Biochemist: The site on this target, the mitochondrial UPF0551 protein C8orf38 from Lygus hesperus, mixes greasy helical side chains with charged ones. How does a nanobody cover the first kind while accommodating the second?

The target is: MILLRNFHLVPSRTCRSFSARSSPSPADYCINLVKQYDYENFLCTLLLPGNLRRAAFCIRAFNIEVSLIGDKITEENIGLMRYKWWNEALGGIYNEKSALKHPVVLELNKVIKEHKLLKRQFTRLITARSNSIPKTGFKTMTDMEAYAEESTSPVYYLILQAAGTNVLNVPTYL

The starting nanobody is: EVQLVESGGGLVQAGGSLRLSCVASGIDLEEDIDAWYRQPPGNERDWVATIWNKKTKYADSVKGRFTVSRDNAKNTLYLQMNSLEPEDTATYYCWDDFGDIWGQGTLVTVSS

Predicted starting complex, target first:
Amino acid sequence: MILLRNFHLVPSRTCRSFSARSSPSPADYCINLVKQYDYENFLCTLLLPGNLRRAAFCIRAFNIEVSLIGDKITEENIGLMRYKWWNEALGGIYNEKSALKHPVVLELNKVIKEHKLLKRQFTRLITARSNSIPKTGFKTMTDMEAYAEESTSPVYYLILQAAGTNVLNVPTYL
Amino acid sequence: EVQLVESGGGLVQAGGSLRLSCVASGIDLEEDIDAWYRQPPGNERDWVATIWNKKTKYADSVKGRFTVSRDNAKNTLYLQMNSLEPEDTATYYCWDDFGDIWGQGTLVTVSS
Repeated sequence: MILLRNFHLVPSRTCRSFSARSSPSPADYCINLVKQYDYENFLCTLLLPGNLRRAAFCIRAFNIEVSLIGDKITEENIGLMRYKWWNEALGGIYNEKSALKHPVVLELNKVIKEHKLLKRQFTRLITARSNSIPKTGFKTMTDMEAYAEESTSPVYYLILQAAGTNVLNVPTYL
Repeated sequence: EVQLVESGGGLVQAGGSLRLSCVASGIDLEEDIDAWYRQPPGNERDWVATIWNKKTKYADSVKGRFTVSRDNAKNTLYLQMNSLEPEDTATYYCWDDFGDIWGQGTLVTVSS
């Protein structure tokens, strides 16, 4: 797992120990993306139970893909088109018409259906970032607080929804 | 292997036309965002055109003269360049968003 531990020393997206021609599964793609861009949450997510862990990696990978649009795009028109792309990808999933081969989209399609995740929370993550193009400053504390809420809270709401809020399902009968 | 290969560049006189092709392998262009960029000699790489589905956008310097299109059956991105000017002289690159991958480029030279 060397390439998953040190992105600065191993720029390839493929692991050394297997064929360089193999593409990672959608689930592995999501794990690698979280490990590369959000290592602290990668470690925390490993502690979750298996089914919830898969969902959490997928949700966090989606958030990373959307968050990186503003950081990596020098052309505003391409950035806006990427946000529209993600909105239409979500629309395809929720309308059961997804044919996209993007690994995060493939994984989302499974995770959303299994856990009945709310589309609105994914849309909030996209809108929070698309509304920030091209400006980077906040005029008021209220604007900064709104951005922080809309760019962060939907991730936690989706993960809690995937858990079914079942942290309260400790047996209370008997 | 994911790969983009440009072709169709060459020498053309001002007012002429060229059609560039970008063939993708190892990745499907359908439903993805694809773009053409160009790098004039001694200058930085500039955005030219973008396509997603049937939606297109163009740099002001090429609007009305260049047309981007995609043939999903051939997994190929095209750039039709008409009314070429000497200022269009550059190496042209195709780019795919999902793969974050560039082609090797094809040189277009427009002579007076």

Structural biologist: All the structures and effects here come from modelling, without experimental testing. Numbering runs sequentially along each chain, not by an antibody scheme. The target presents hydrophobic Ile78, Met81 and Trp85 among charged Arg82, Lys84 and Glu88. Each round alters the reference, the best nanobody so far.

Biochemist: What does valine in place of Phe98 do in CDR3?

Structural biologist: Phe98 rests against the target's His102 and Pro103. Predicted binding is weaker, so phenylalanine stays. The variant has no reliable placement, leaving the cause unclear.

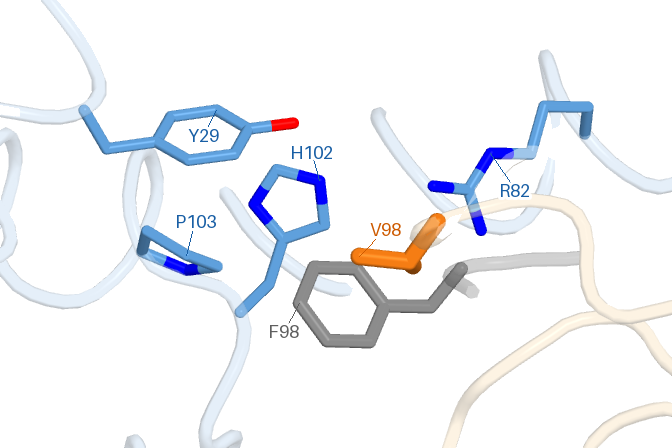
Valine (new, orange) in place of Phe98 (old, gray), with target Tyr29, Arg82, His102 and Pro103 in blue. Throughout, dashed lines are the polar contacts of just the one model drawn; a bond that most other predictions lack is treated as absent in the text.

Biochemist: And arginine in place of Asn53, in CDR2?

Structural biologist: Asn53 only grazes target Glu88. The change strengthens predicted binding and enters the reference. Arginine forms a salt bridge with Glu88, probably helped by its longer reach.

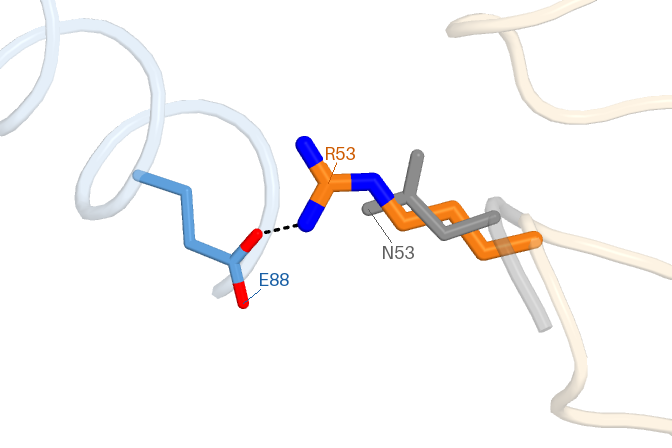
Arginine in place of Asn53, beside target Glu88.

Biochemist: What about lysine in place of Thr50, with tyrosine in place of Phe98?

Structural biologist: Thr50, in CDR2, touches target Ile78 and Met81, while Phe98 meets His102 and Pro103. Predicted binding is much weaker, with no dependable pose. Burying lysine's charge may be costly, but neither change is isolated.

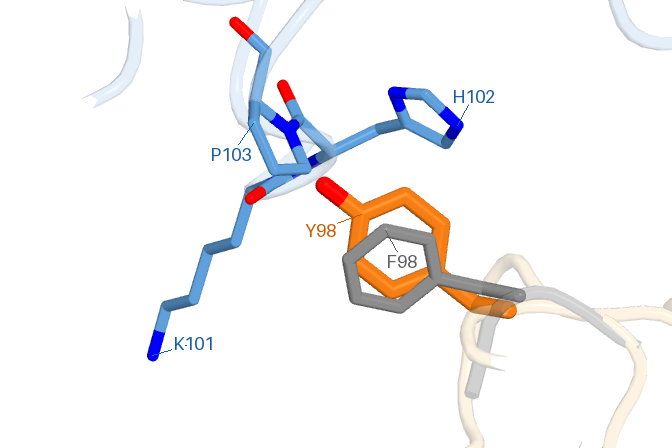
Tyrosine in place of Phe98, overlaid on the earlier pose near target Lys101, His102 and Pro103.

Biochemist: Suppose we have glutamine in place of Thr50 and glycine in place of Asp97?

Structural biologist: Thr50 lies against target Ile78 and Met81, and CDR3's Asp97 pairs with target Arg82. This weakens predicted binding greatly, and the placement is uncertain. Glycine cannot form that salt bridge, and glutamine may crowd the helix.

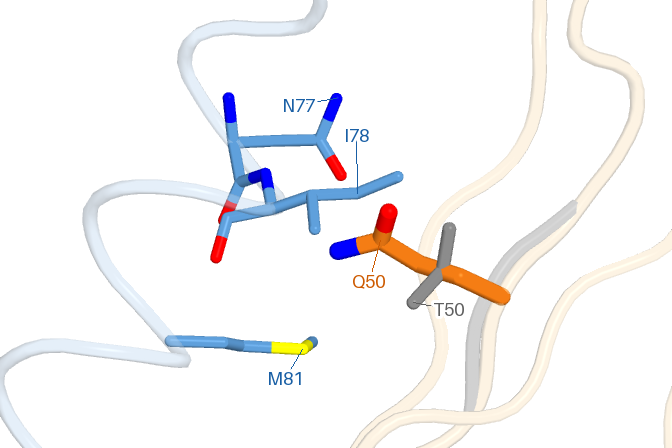
Glutamine in place of Thr50, overlaid on the earlier pose near target Asn77, Ile78 and Met81.

Biochemist: How does lysine in place of Trp52 fare?

Structural biologist: This CDR2 ring spans target Met81, Lys84, Trp85 and Glu88. Predicted binding is far weaker, and no convincing complex emerges. A charged, flexible chain presumably suits the nonpolar surface around Met81 poorly.

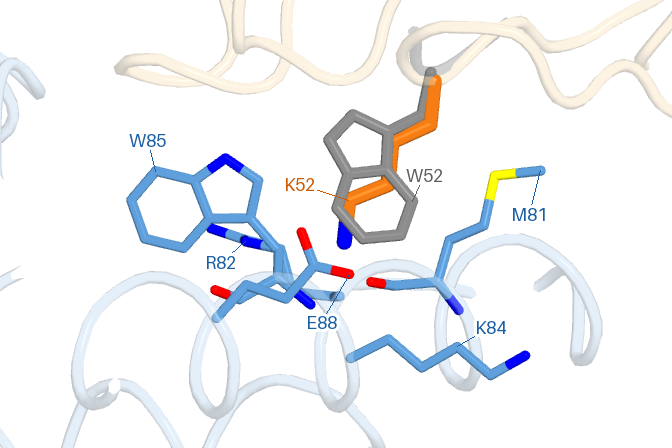
Lysine in place of Trp52, overlaid on the earlier pose near target Met81, Lys84, Trp85 and Glu88.

Biochemist: And phenylalanine in place of Glu31, with glutamate in place of Asp97?

Structural biologist: CDR1's Glu31 touches target Leu100 and hydrogen-bonds through its backbone to Trp85; Asp97 bridges to target Arg82. The pair gives much weaker predicted binding and no trustworthy pose. The longer acid might misalign the bridge, or the ring might disturb CDR1.

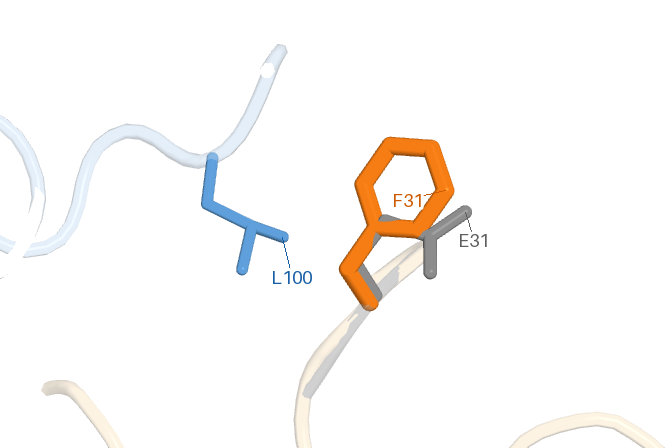
Phenylalanine in place of Glu31, overlaid on the earlier pose near target Leu100.

Biochemist: What follows from threonine in place of Asp34 and tyrosine in place of Lys55?

Structural biologist: Asp34, in CDR1, has no steady partner, and CDR2's Lys55 sits near the target's similarly charged Lys84. Predicted binding is stronger, and both changes carry forward. In a shifted pose, Tyr55 lies against target Met81, Lys84 and Glu88, hydrogen-bonding to the last. Trading repulsion for packing plausibly helps, though Thr34, still without steady contact, could contribute indirectly.

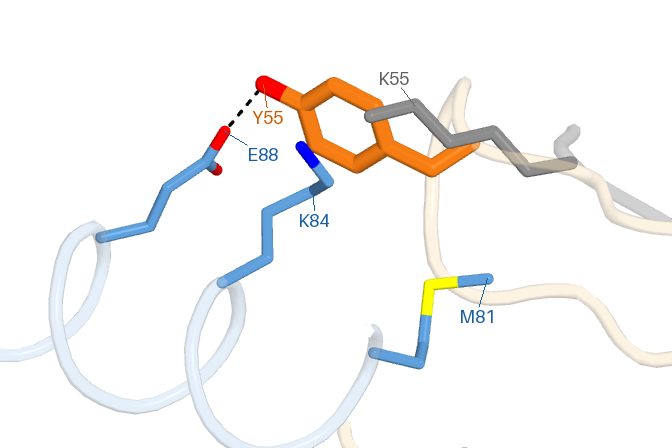
Tyrosine in place of Lys55, with target Met81, Lys84 and Glu88.

Biochemist: What about aspartate in place of Gly26, in CDR1?

Structural biologist: Gly26 makes no lasting target contact. Predicted binding is essentially unchanged, so the reference stands. The pose moves, but aspartate finds no partner either.

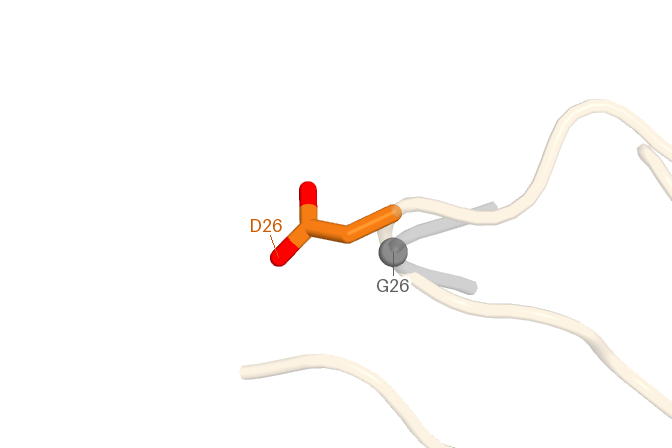
Aspartate in place of Gly26, with no target residue near enough to draw.

Biochemist: Consider glutamine in place of Lys57 and glutamate in place of Phe98.

Structural biologist: CDR2's Lys57 touches target Asn77, and Phe98 touches target His102. Predicted binding weakens. The pose shifts, with Gln57 meeting target Asn77 and Met81 while Glu98 merely brushes Cys15. These contacts do not settle which change is responsible.

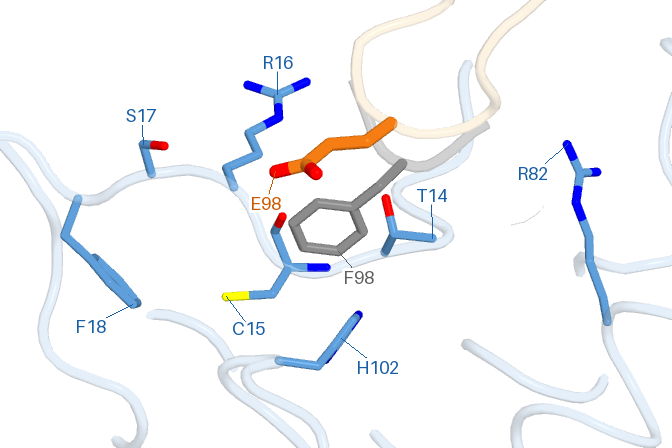
Glutamate in place of Phe98, with target Cys15, Phe18, Arg82 and His102.

Biochemist: And phenylalanine in place of Arg53, with tyrosine in place of Trp95?

Structural biologist: Arg53 pairs with target Glu88, and CDR3's Trp95 covers target Ile78. Here predicted binding is far weaker. Phe53 has no steady partner, Tyr95 only skims target Lys72, and the shifted nanobody's Thr50 and framework Trp47 also leave Ile78. Uncovering that isoleucine may matter, alongside the lost salt bridge.

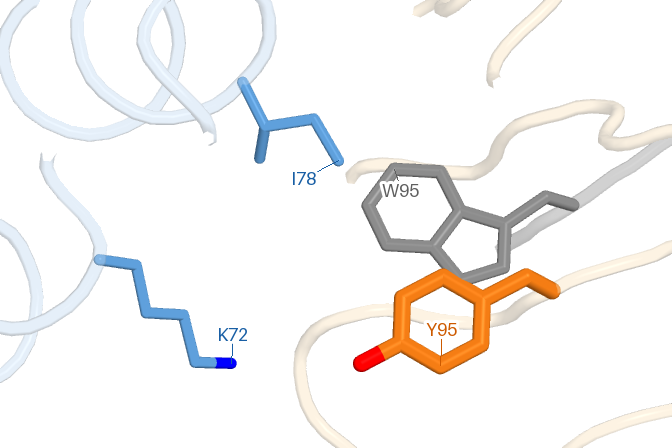
Tyrosine in place of Trp95, with target Lys72 and Ile78.

Biochemist: What happens with aspartate in place of Ile33?

Structural biologist: This CDR1 isoleucine nestles against target Met81, Arg82 and Trp85. Much weaker predicted binding follows, without a reliable pose. Stripping water from a carboxylate there probably costs more than the nearby arginine repays.

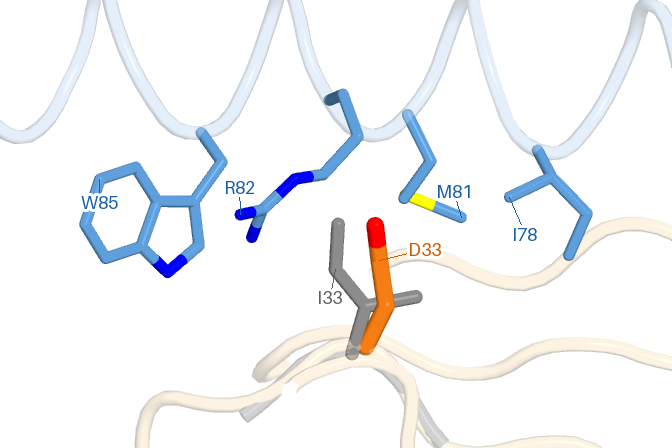
Aspartate in place of Ile33, overlaid on the earlier pose near target Ile78, Met81, Arg82 and Trp85.

Biochemist: How about asparagine in place of Thr50 and phenylalanine in place of Gly99?

Structural biologist: Thr50 now touches target Ile78, while CDR3's Gly99 has no consistent contact. Predicted binding becomes stronger, making this the reference. Asn50 hydrogen-bonds to the backbone of target Asn77 and contacts Ile78 and Met81, and Phe99 reaches target Phe18. Either gain could outweigh Tyr55 leaving target Met81 as the pose shifts.

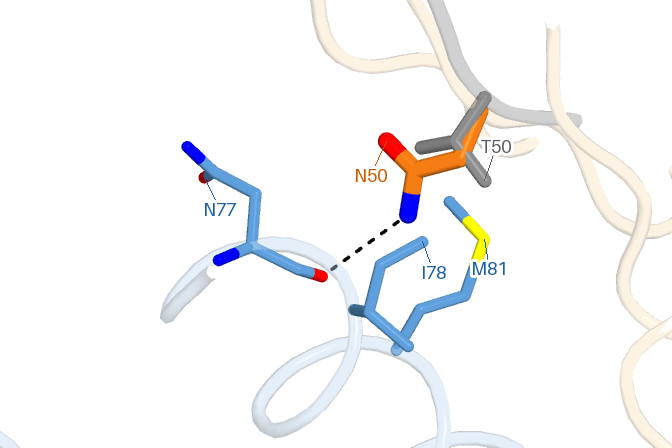
Asparagine in place of Thr50, with target Asn77, Ile78 and Met81.

Biochemist: And valine in place of Ile33, with arginine in place of Ile51?

Structural biologist: Ile33 contacts target Met81, Arg82 and Trp85; CDR2's Ile51 scarcely reaches Met81. Predicted binding is far weaker. Val33 loses the Arg82 contact, and Arg51 remains marginal. Valine may underfill its space, or arginine may unsettle the nanobody's own packing.

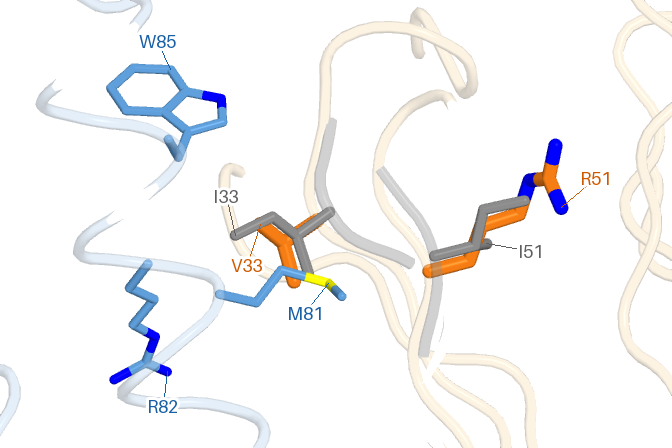
Valine in place of Ile33 and arginine in place of Ile51, with target Met81, Arg82 and Trp85.

Biochemist: What of valine in place of Trp52 and phenylalanine in place of Arg53?

Structural biologist: Trp52 covers target Met81, Lys84, Trp85 and Glu88, and Arg53 bridges to Glu88. Predicted binding is about level, so the reference stays. Val52 keeps Met81, while Phe53 meets target Trp85, Glu88 and Leu100. As the pose shifts, Tyr55 regains target Met81 and Trp47 leaves target Glu75 and Ile78. The new ring seems to compensate for the old one.

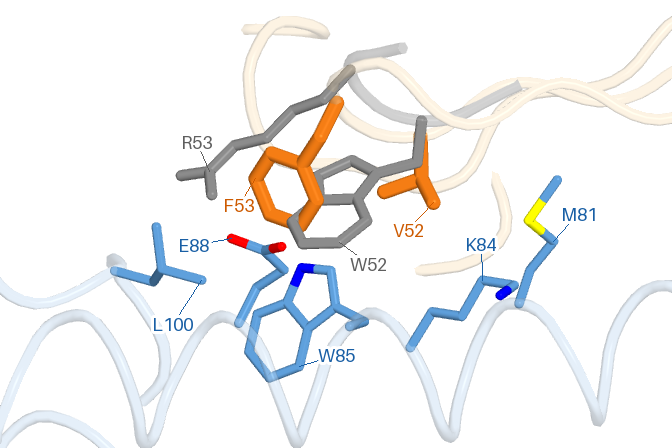
Valine in place of Trp52 and phenylalanine in place of Arg53, with target Met81, Trp85, Glu88 and Leu100.

Biochemist: Suppose there is tyrosine in place of Ile33 and glycine in place of the nanobody's Asp100?

Structural biologist: Ile33 sits against target Met81, Arg82 and Trp85, and CDR3's Asp100 forms a salt bridge with target Arg13. Predicted binding weakens sharply, leaving no credible pose. Tyrosine may be too bulky, though removing the bridge could also hurt.

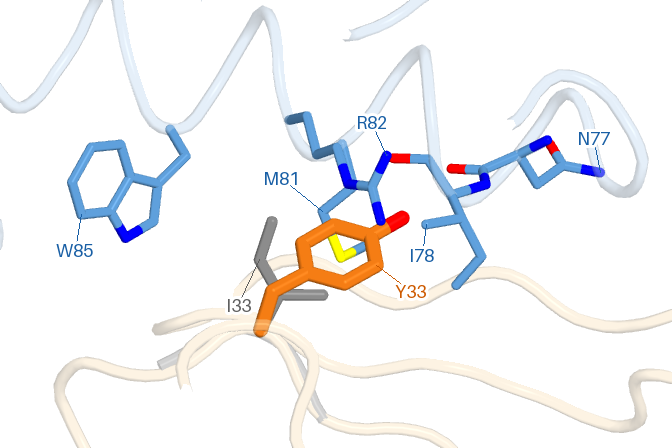
Tyrosine in place of Ile33, overlaid on the earlier pose near target Met81, Arg82 and Trp85.

Biochemist: And aspartate in place of Asn50, with methionine in place of Phe98?

Structural biologist: Asn50 engages target Asn77, Ile78 and Met81; Phe98 touches target Phe18, His102 and Pro103. The result is much weaker predicted binding. Asp50 keeps Met81 and pairs with target Arg82, while Met98 meets target Trp85 and His102. In the shifted pose, Tyr55 loses target Glu88, Lys57 trades target Asn77 for Met81, and Phe99 gains target Lys101. The new salt bridge may pull the nanobody away from its earlier hydrogen bonds.

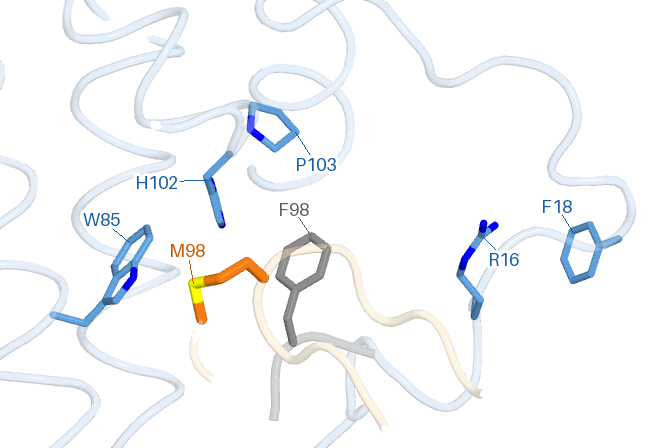
Methionine in place of Phe98, with target Phe18, Trp85, His102 and Pro103.

Biochemist: What does lysine in place of Phe98 do?

Structural biologist: The ring again starts against target Phe18, His102 and Pro103. Predicted binding is stronger, and the change is kept. Yet Lys98 has no steady partner, Trp52 loses target Lys84, and Arg53 loses its bridge to target Glu88. The contacts do not explain this gain.

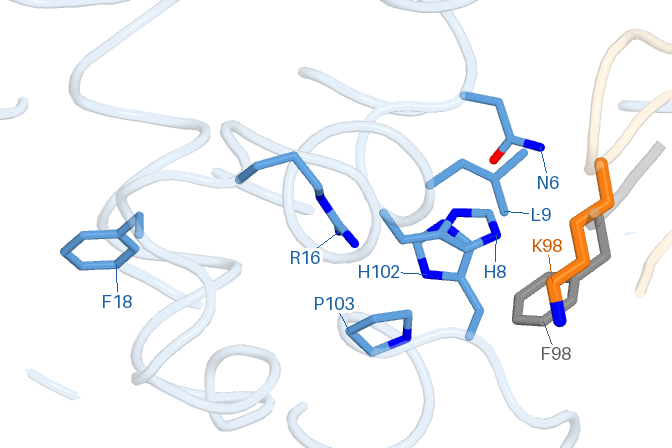
Lysine in place of Phe98, with target Arg16, Phe18, His102 and Pro103.

Biochemist: Which design is best overall?

Structural biologist: That one, with a confidently modelled interface and far stronger predicted binding than the start. It carries Thr34, Asn50, Arg53, Tyr55, Lys98 and Phe99.

Its sequence is: EVQLVESGGGLVQAGGSLRLSCVASGIDLEEDITAWYRQPPGNERDWVANIWRKYTKYADSVKGRFTVSRDNAKNTLYLQMNSLEPEDTATYYCWDDKFDIWGQGTLVTVSS

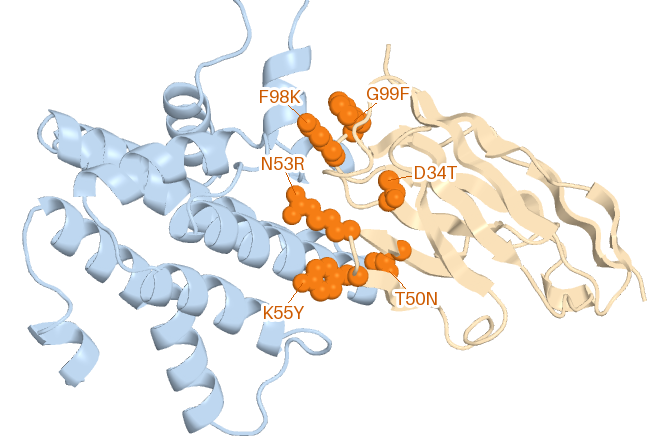
The final complex, with the target pale blue, the nanobody pale orange and the changed side chains as orange spheres.

Biochemist: So what does this target want from a binder?

Structural biologist: The predictions favor nonpolar cover for its helix. The nanobody's Ile33 and Trp52 cover target Met81 and Trp85, while Trp47 and Trp95 cover target Ile78. Position 33 appears to need isoleucine's size and greasiness, whereas a ring at 53 may substitute for the one at 52.

Around that core, they favor well-placed polar partners: Asp97 for target Arg82, Tyr55 for target Glu88, neutral Asn50 for the backbone of target Asn77, and Glu31's backbone for target Trp85. Several of these preferences rest on paired changes.

They argue against aspartate at 33, lysine at 52 and, less certainly, either charge at 50 or a positive charge facing target Lys84. Position 98 follows no simple packing rule, since valine weakens predicted binding while lysine, in a later design, strengthens it without a steady contact.